Side-chain changes in a nanobody against a TnsA-domain protein

The target is a TnsA endonuclease N-terminal domain-containing protein: MKKYPRVGRYIIQNKEKYVANLQECEYRSSWELKYMKYLDTHPNVIEWGSENVIIPYYNPAEKKTRRYFVDFYVKVKSTTGEYKKYIVEVKPAVQCKPPRKPKKQTPGYVKKLKSFIMNQAKWKAARKWAEKRGMEFIILTEKELGIPSKKYKKLL

The starting nanobody is: DVQLVESGGGLVQPGGSLRLSCAASGFTSSIKYTGWFRQAPGKEREFIGAIFRSGGITYYAVSEKGRFTISRDNSKNTLYLQMNSLRPEDTAVYYCAASVFLLGFRDPPLYAYWGQGTLVTVSS

Backbone model:
Amino acid sequence: MKKYPRVGRYIIQNKEKYVANLQECEYRSSWELKYMKYLDTHPNVIEWGSENVIIPYYNPAEKKTRRYFVDFYVKVKSTTGEYKKYIVEVKPAVQCKPPRKPKKQTPGYVKKLKSFIMNQAKWKAARKWAEKRGMEFIILTEKELGIPSKKYKKLL
Amino acid sequence: DVQLVESGGGLVQPGGSLRLSCAASGFTSSIKYTGWFRQAPGKEREFIGAIFRSGGITYYAVSEKGRFTISRDNSKNTLYLQMNSLRPEDTAVYYCAASVFLLGFRDPPLYAYWGQGTLVTVSS
Repeated sequence: MKKYPRVGRYIIQNKEKYVANLQECEYRSSWELKYMKYLDTHPNVIEWGSENVIIPYYNPAEKKTRRYFVDFYVKVKSTTGEYKKYIVEVKPAVQCKPPRKPKKQTPGYVKKLKSFIMNQAKWKAARKWAEKRGMEFIILTEKELGIPSKKYKKLL
Repeated sequence: DVQLVESGGGLVQPGGSLRLSCAASGFTSSIKYTGWFRQAPGKEREFIGAIFRSGGITYYAVSEKGRFTISRDNSKNTLYLQMNSLRPEDTAVYYCAASVFLLGFRDPPLYAYWGQGTLVTVSS
């Protein structure tokens, strides 16, 4: 049985920090919701936005240019008083690695491989985009968020 | 009061091993990860590795993978850096540090709390 991620609107508590459309702050997983709550309430997070950074990239699996809506924009004040800006993707760690190649090629493997190739292209473009602007592109997984990988599959 | 105190530094011969300790106190639930850094004379502070408080997951600098191991003893509130196959290039002051951020574990400015450091000298 196919399970879909929970989708909902996050009601922002500290609106002065949010730099995108307040009415369109939506999460598509419990991991995104957890991170939104963290951004909203953390005293050293100065600004954040959801899906407000859009980066063109070439998808070699499709041979087409597409647009990548990065999960989050984040501005923090570091411990030295400097401001640091990030663009952030929230992704399961298993999807950050090449899929394991089976003895026989399956439609499931091909789909995972195409998704991996697309993600690598998106993330390469995001690293470039961020570097040009003095920012950093970061991928957060269950390991950083403190969520066991099996809970991700179950909680949605 | 979050405090970090490193110990275990000293003189060691090339090829030797050394275990550094970081005694931690005053950690609150806001602490997300602890990292090890080093600084050789005339160089910038270099990331060695980090351990996340939630789940205990570790990350290492690529250059140090396989030689260095981070571990934690929660009963003693102590973090360890086990260093094997030491080389003269490993000579540096070694620091442990702690952060309240979920991101940037490779970046020293994201660490709010630092120990005073312990000197490791690798020389014959």

Residues are numbered sequentially along each chain, not by an antibody scheme. All structures here are models, and every effect on binding is a computed judgment of the interface rather than a measurement.

The site spans target helices carrying Tyr35, Tyr38, Lys143 and Glu144, strands carrying Val76, Lys84, Tyr86 and Glu136, and loops carrying His42, Asn44 and Thr79. The nanobody's CDR2 loop meets target Lys143 and Glu144, while its CDR3 loop covers the rest.

1. Q: What does aspartate in place of Val100, in CDR3, do? A: The mutant ranks far worse than the start. The backbone of Val100 hydrogen-bonds to target His42, but with aspartate the nanobody has no reliably predicted placement. A negative charge may be hard to accommodate here.

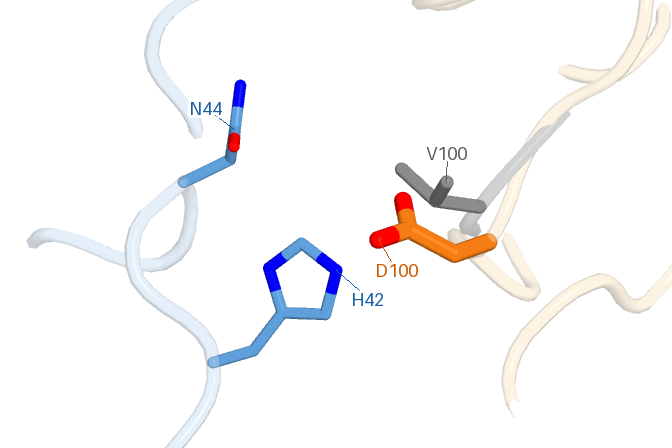
Aspartate in place of Val100 near target His42 and Asn44, with the old side chain gray, the new one orange and target residues blue. Each close-up shows one of several predicted models, with close polar atoms joined by dashes; the discussion ignores those that don't recur across predictions.

2. Q: How does arginine in place of Tyr59, in CDR2, fare? A: It is predicted to be neutral, so tyrosine stays. A hydrogen bond to target Glu144 becomes a salt bridge. The cost of stripping water from the charges may offset their attraction.

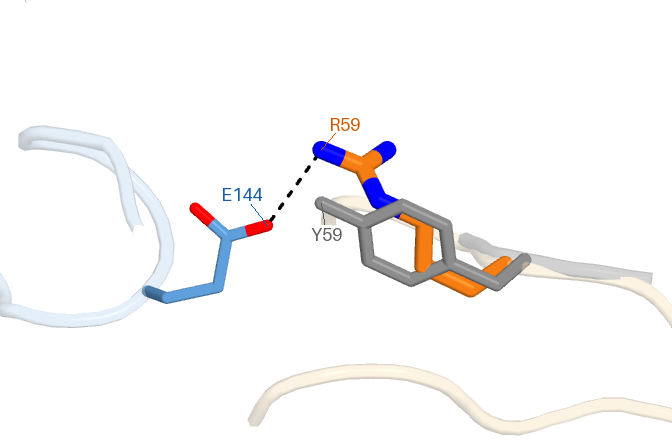
Arginine in place of Tyr59 beside target Glu144, with the old binder laid onto the new pose.

3. Q: What about serine in place of Pro109, in CDR3? A: It comes out ahead in the prediction and becomes the best design so far. Both residues make backbone hydrogen bonds with target Thr79. Nearby, binder Leu110 shifts from target Lys84 to Ser78, and binder Asp107 no longer lies close to the like charge of target Glu136. Removing proline's ring may let the loop settle more comfortably.

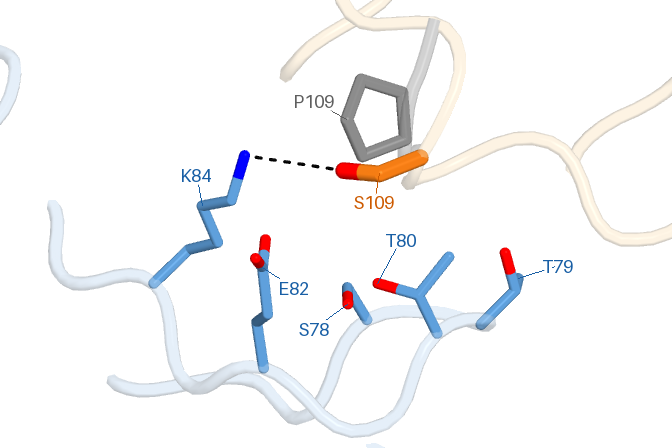
Serine in place of Pro109 near target Ser78, Thr79 and Lys84.

4. Q: What follows from leucine in place of Gly104 together with glycine in place of Ser109, both in CDR3? A: The pair ranks far worse than the best design so far and is dropped. Gly104 only grazes target Tyr86, whereas leucine rests against target Glu136. Position 109 keeps its bonds to target Thr79, and the loop even gains contacts elsewhere. A greasy group beside a carboxylate, or an overly flexible backbone at 109, could be responsible.

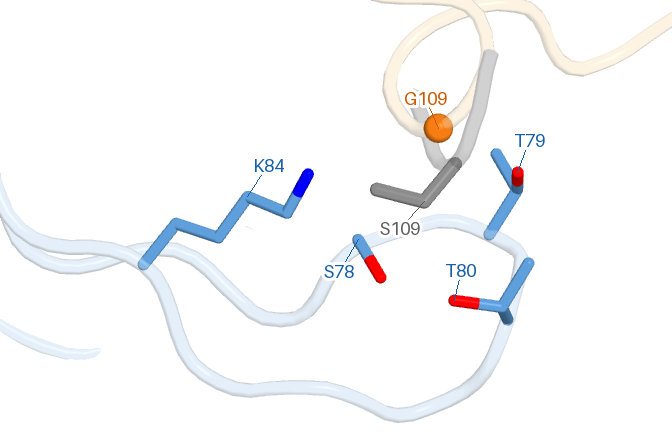
Glycine in place of Ser109 near target Ser78, Thr79 and Lys84.

5. Q: How does asparagine in place of Phe101, in CDR3, compare? A: It is predicted to be strongly deleterious. Phenylalanine lies against target His42, Asn44 and Val76, and the mutant gives no dependable model of the complex. A small amide probably cannot replace the ring's broad surface.

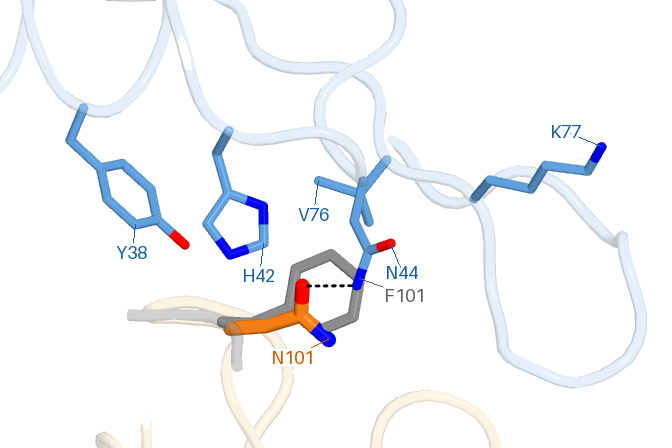
Asparagine in place of Phe101 near target His42, Asn44 and Val76.

6. Q: Suppose CDR3 has aspartate in place of Val100 and proline in place of Leu102? A: This mutant comes out far behind in the prediction. Aspartate keeps valine's current backbone bond to target Tyr38 and hydrogen-bonds to target His42. Proline still touches target Tyr35 and Tyr38 but loses leucine's backbone bond to Tyr38. That loss may matter, although aspartate alone already ranks far worse in mutant 1.

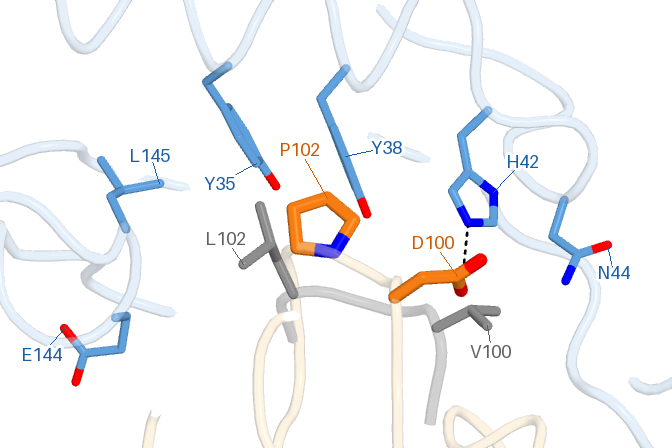
Proline in place of Leu102 and aspartate in place of Val100 near target Tyr35, Tyr38 and His42.

7. Q: What follows from serine in place of Ile57, in CDR2, with asparagine in place of Gly104? A: The pair ranks better, and both mutations are carried forward. Serine gives up most of isoleucine's contact with target Lys143, while asparagine lies against target Glu136 and hydrogen-bonds to it. Binder Ser54 gains a bond to the backbone of target Gly146, and binder Leu102 and Leu103 add contacts with target Tyr35 and Val76, respectively. An amide plausibly suits the glutamate better than leucine does, but neither mutation is tested alone.

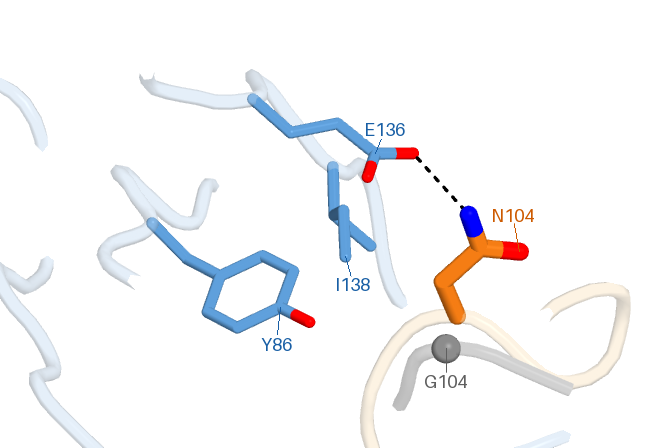
Asparagine in place of Gly104 near target Tyr86, Glu136 and Ile138.

8. Q: What happens with tryptophan in place of Phe27, in CDR1, and asparagine in place of Phe101? A: The mutant ranks far worse. Phe27 has no consistent contact with the target, whereas Phe101 covers target His42, Asn44 and Val76. As in mutant 5, the placement becomes uncertain, so losing the ring at 101 is probably explanation enough.

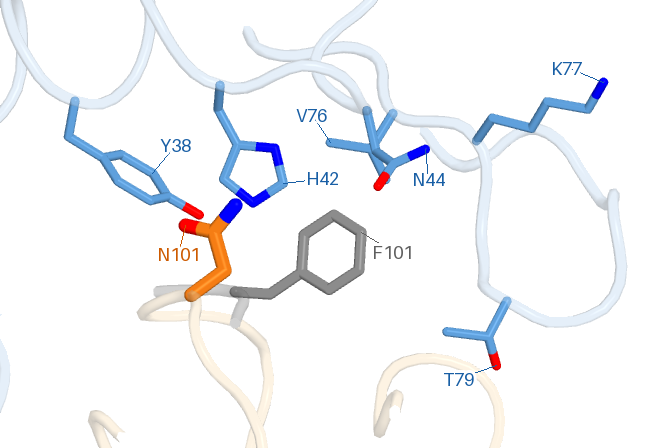
Asparagine in place of Phe101 near target His42, Asn44 and Val76, with the mutant laid onto the earlier design's pose.

9. Q: And arginine in place of both Ser29, in CDR1, and Ser57? A: The combination is predicted to be deleterious, so both serines stay. Position 29 makes no lasting target contact either way. Arg57 presses a positive charge against target Lys143, and binder Ser54 loses its bond to target Gly146. Repulsion is a likely cause, though the pairing leaves that unproven.

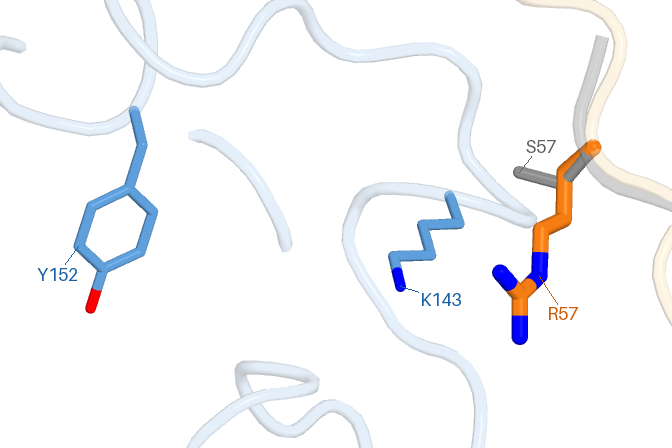
Arginine in place of Ser57 near target Lys143 and Tyr152.

10. Q: What does threonine in place of Leu102 do? A: It comes out far behind in the prediction. Threonine keeps the packing and backbone bonds with target Tyr35 and Tyr38 and also touches target Leu140 and Glu144, so the contacts do not explain the result. Perhaps these aromatic rings favor leucine's larger, wholly nonpolar side chain.

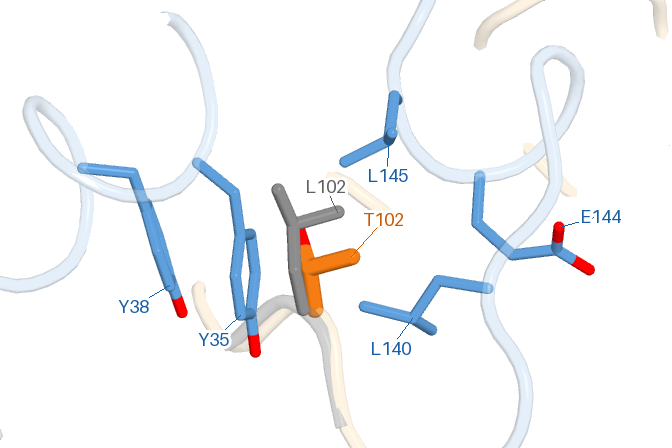
Threonine in place of Leu102 among target Tyr35, Tyr38, Leu140 and Glu144.

11. Q: How does tyrosine in place of Lys32, in CDR1, fare? A: It ranks about the same and is not kept. Either side chain leans on target Tyr38, suggesting that a ring can stand in for lysine's hydrocarbon stem. Hydrogen bonds from binder Ser54 to target Gly146 and from binder Val100 to target Tyr38 disappear without evident net cost.

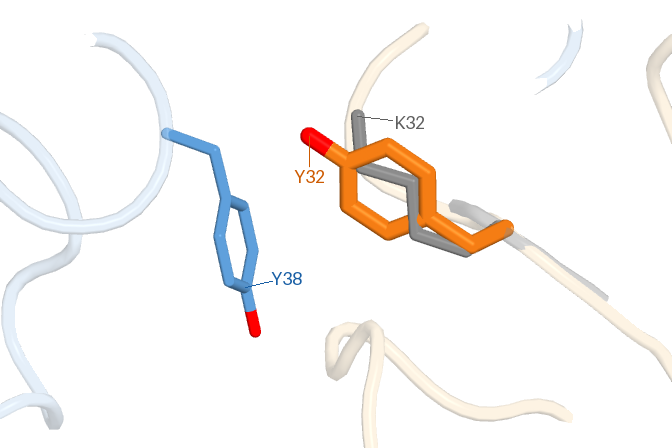
Tyrosine in place of Lys32 beside target Tyr38.

12. Q: What about arginine in place of Phe101? A: It is predicted to be strongly deleterious. With the ring gone from target His42, Asn44 and Val76, no convincing arrangement of the complex emerges. A long, charged side chain appears to be no substitute for an aromatic one.

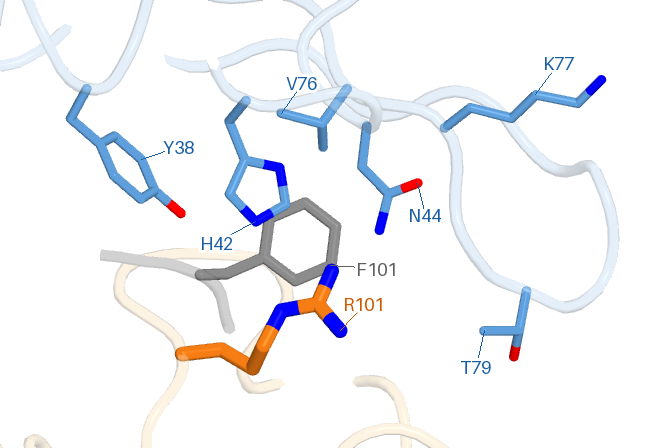
Arginine in place of Phe101 near target His42, Asn44 and Val76.

13. Q: How does threonine in place of Val100 compare? A: It is predicted to be beneficial and joins the best design so far. The backbone bond to target His42 remains, the one to target Tyr38 goes, and the side chain now hydrogen-bonds to His42. Threonine probably suits because it adds a hydroxyl while keeping valine's branched shape and, unlike aspartate, carries no charge.

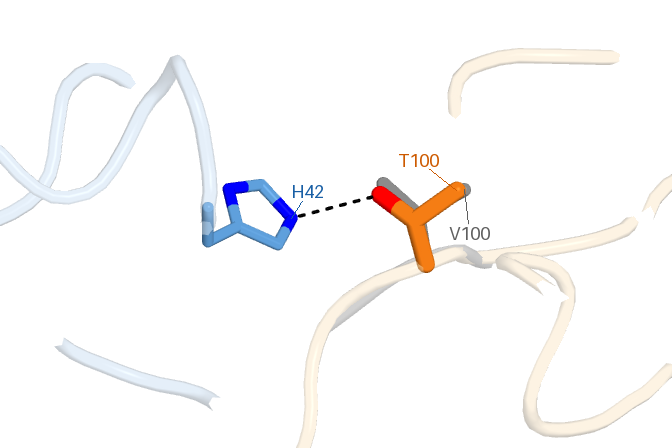
Threonine in place of Val100 beside target His42.

14. Q: Suppose glycine in place of Ser57 comes with threonine in place of Pro108, in CDR3? A: The mutant comes out level in the prediction, and neither mutation is kept. Serine only brushes target Lys143, whereas glycine bonds to it backbone to backbone. Position 108 stays at the fringe of target Thr79, and binder Tyr111 loses its backbone bond to that residue. These effects may be small or may cancel.

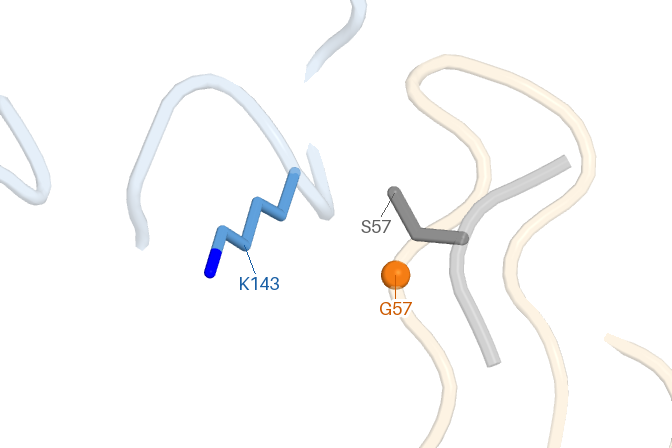
Glycine in place of Ser57 beside target Lys143.

15. Q: What does tyrosine in place of Phe101 do? A: It is predicted to be neutral, so phenylalanine stays. Tyrosine preserves the packing against target His42, Asn44 and Val76, reaches Thr79, and hydrogen-bonds to Asn44 and the backbone of Lys77. Binder Thr100 gains a backbone bond to target Tyr38, while binder Leu103 loses touch with target Ile138. The shared ring seems to matter more than the added bonds.

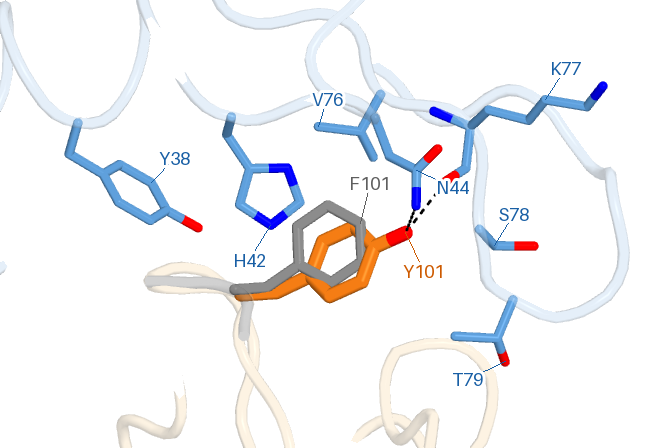
Tyrosine in place of Phe101 among target His42, Asn44, Val76, Lys77 and Thr79.

16. Q: With binder Thr100 now present, how does tyrosine in place of Lys32 fare? A: Again it ranks about the same, and lysine stays. Contact with target Tyr38 persists, and binder Thr100 adds packing against target His42. Position 32 appears to accept either residue in both settings.

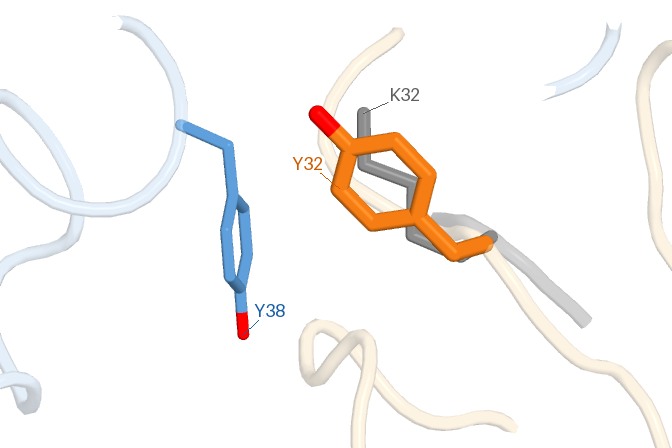
Tyrosine in place of Lys32 next to target Tyr38.

17. Q: What happens with phenylalanine in place of Leu103, in CDR3? A: The mutant ranks far worse, and leucine stays. Leucine fits against target Val76, Tyr86 and Ile138. The ring keeps Val76 and Tyr86 but trades Ile138 for target Tyr38 and Val74, while binder Ser57 settles against target Lys143. Both side chains are hydrophobic, so bulk or shape is the likely difficulty.

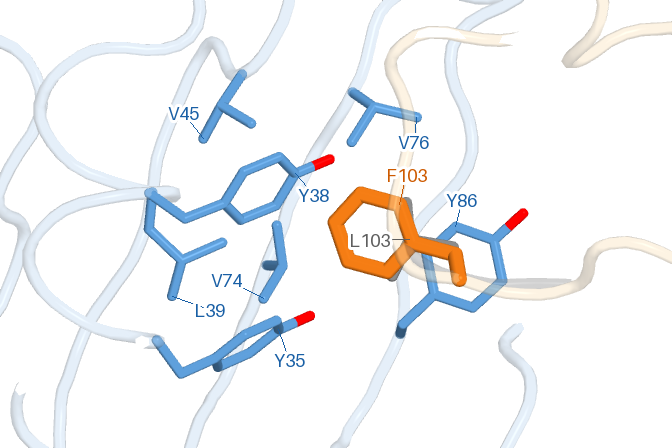
Phenylalanine in place of Leu103 among target Tyr38, Val74, Val76 and Tyr86.

The best design overall is mutant 13, which carries Ser57, Thr100, Asn104 and Ser109. It ranks far better than the start, and its interface is predicted with confidence.

Its sequence is: DVQLVESGGGLVQPGGSLRLSCAASGFTSSIKYTGWFRQAPGKEREFIGAIFRSGGSTYYAVSEKGRFTISRDNSKNTLYLQMNSLRPEDTAVYYCAASTFLLNFRDPSLYAYWGQGTLVTVSS

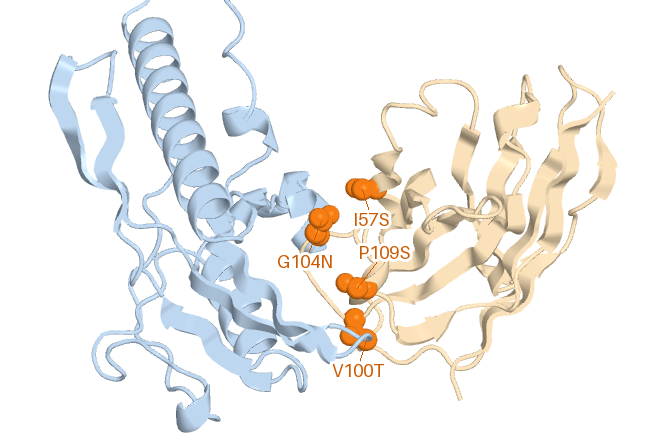
The whole final complex, with the target pale blue, the binder pale orange and side chains that differ from the start as orange spheres.

What, then, does this target want from a binder? The predictions favor a hydrophobic core in CDR3: phenylalanine or tyrosine at 101 against target His42, Asn44 and Val76, leucine at 102 against target Tyr35 and Tyr38, and leucine at 103 against target Val76, Tyr86 and Ile138.

Around that core they favor small, uncharged polar residues: threonine at 100 for target His42 and serine at 109 for target Thr79 and Lys84. Asparagine at 104, facing target Glu136, and serine at 57 are supported only as a pair. Binder Phe52 and Tyr59 meet target Glu144, and arginine at 59 or tyrosine at 32 makes little predicted difference.

The predictions argue against aspartate at 100, losing the ring at 101, threonine at 102 and phenylalanine at 103. Arginine at 57, proline at 102, leucine at 104 and glycine at 109 are also suspect, though each appears only in a double mutant. At this site, suitable shape and charge seem a better guide to predicted binding than added contacts.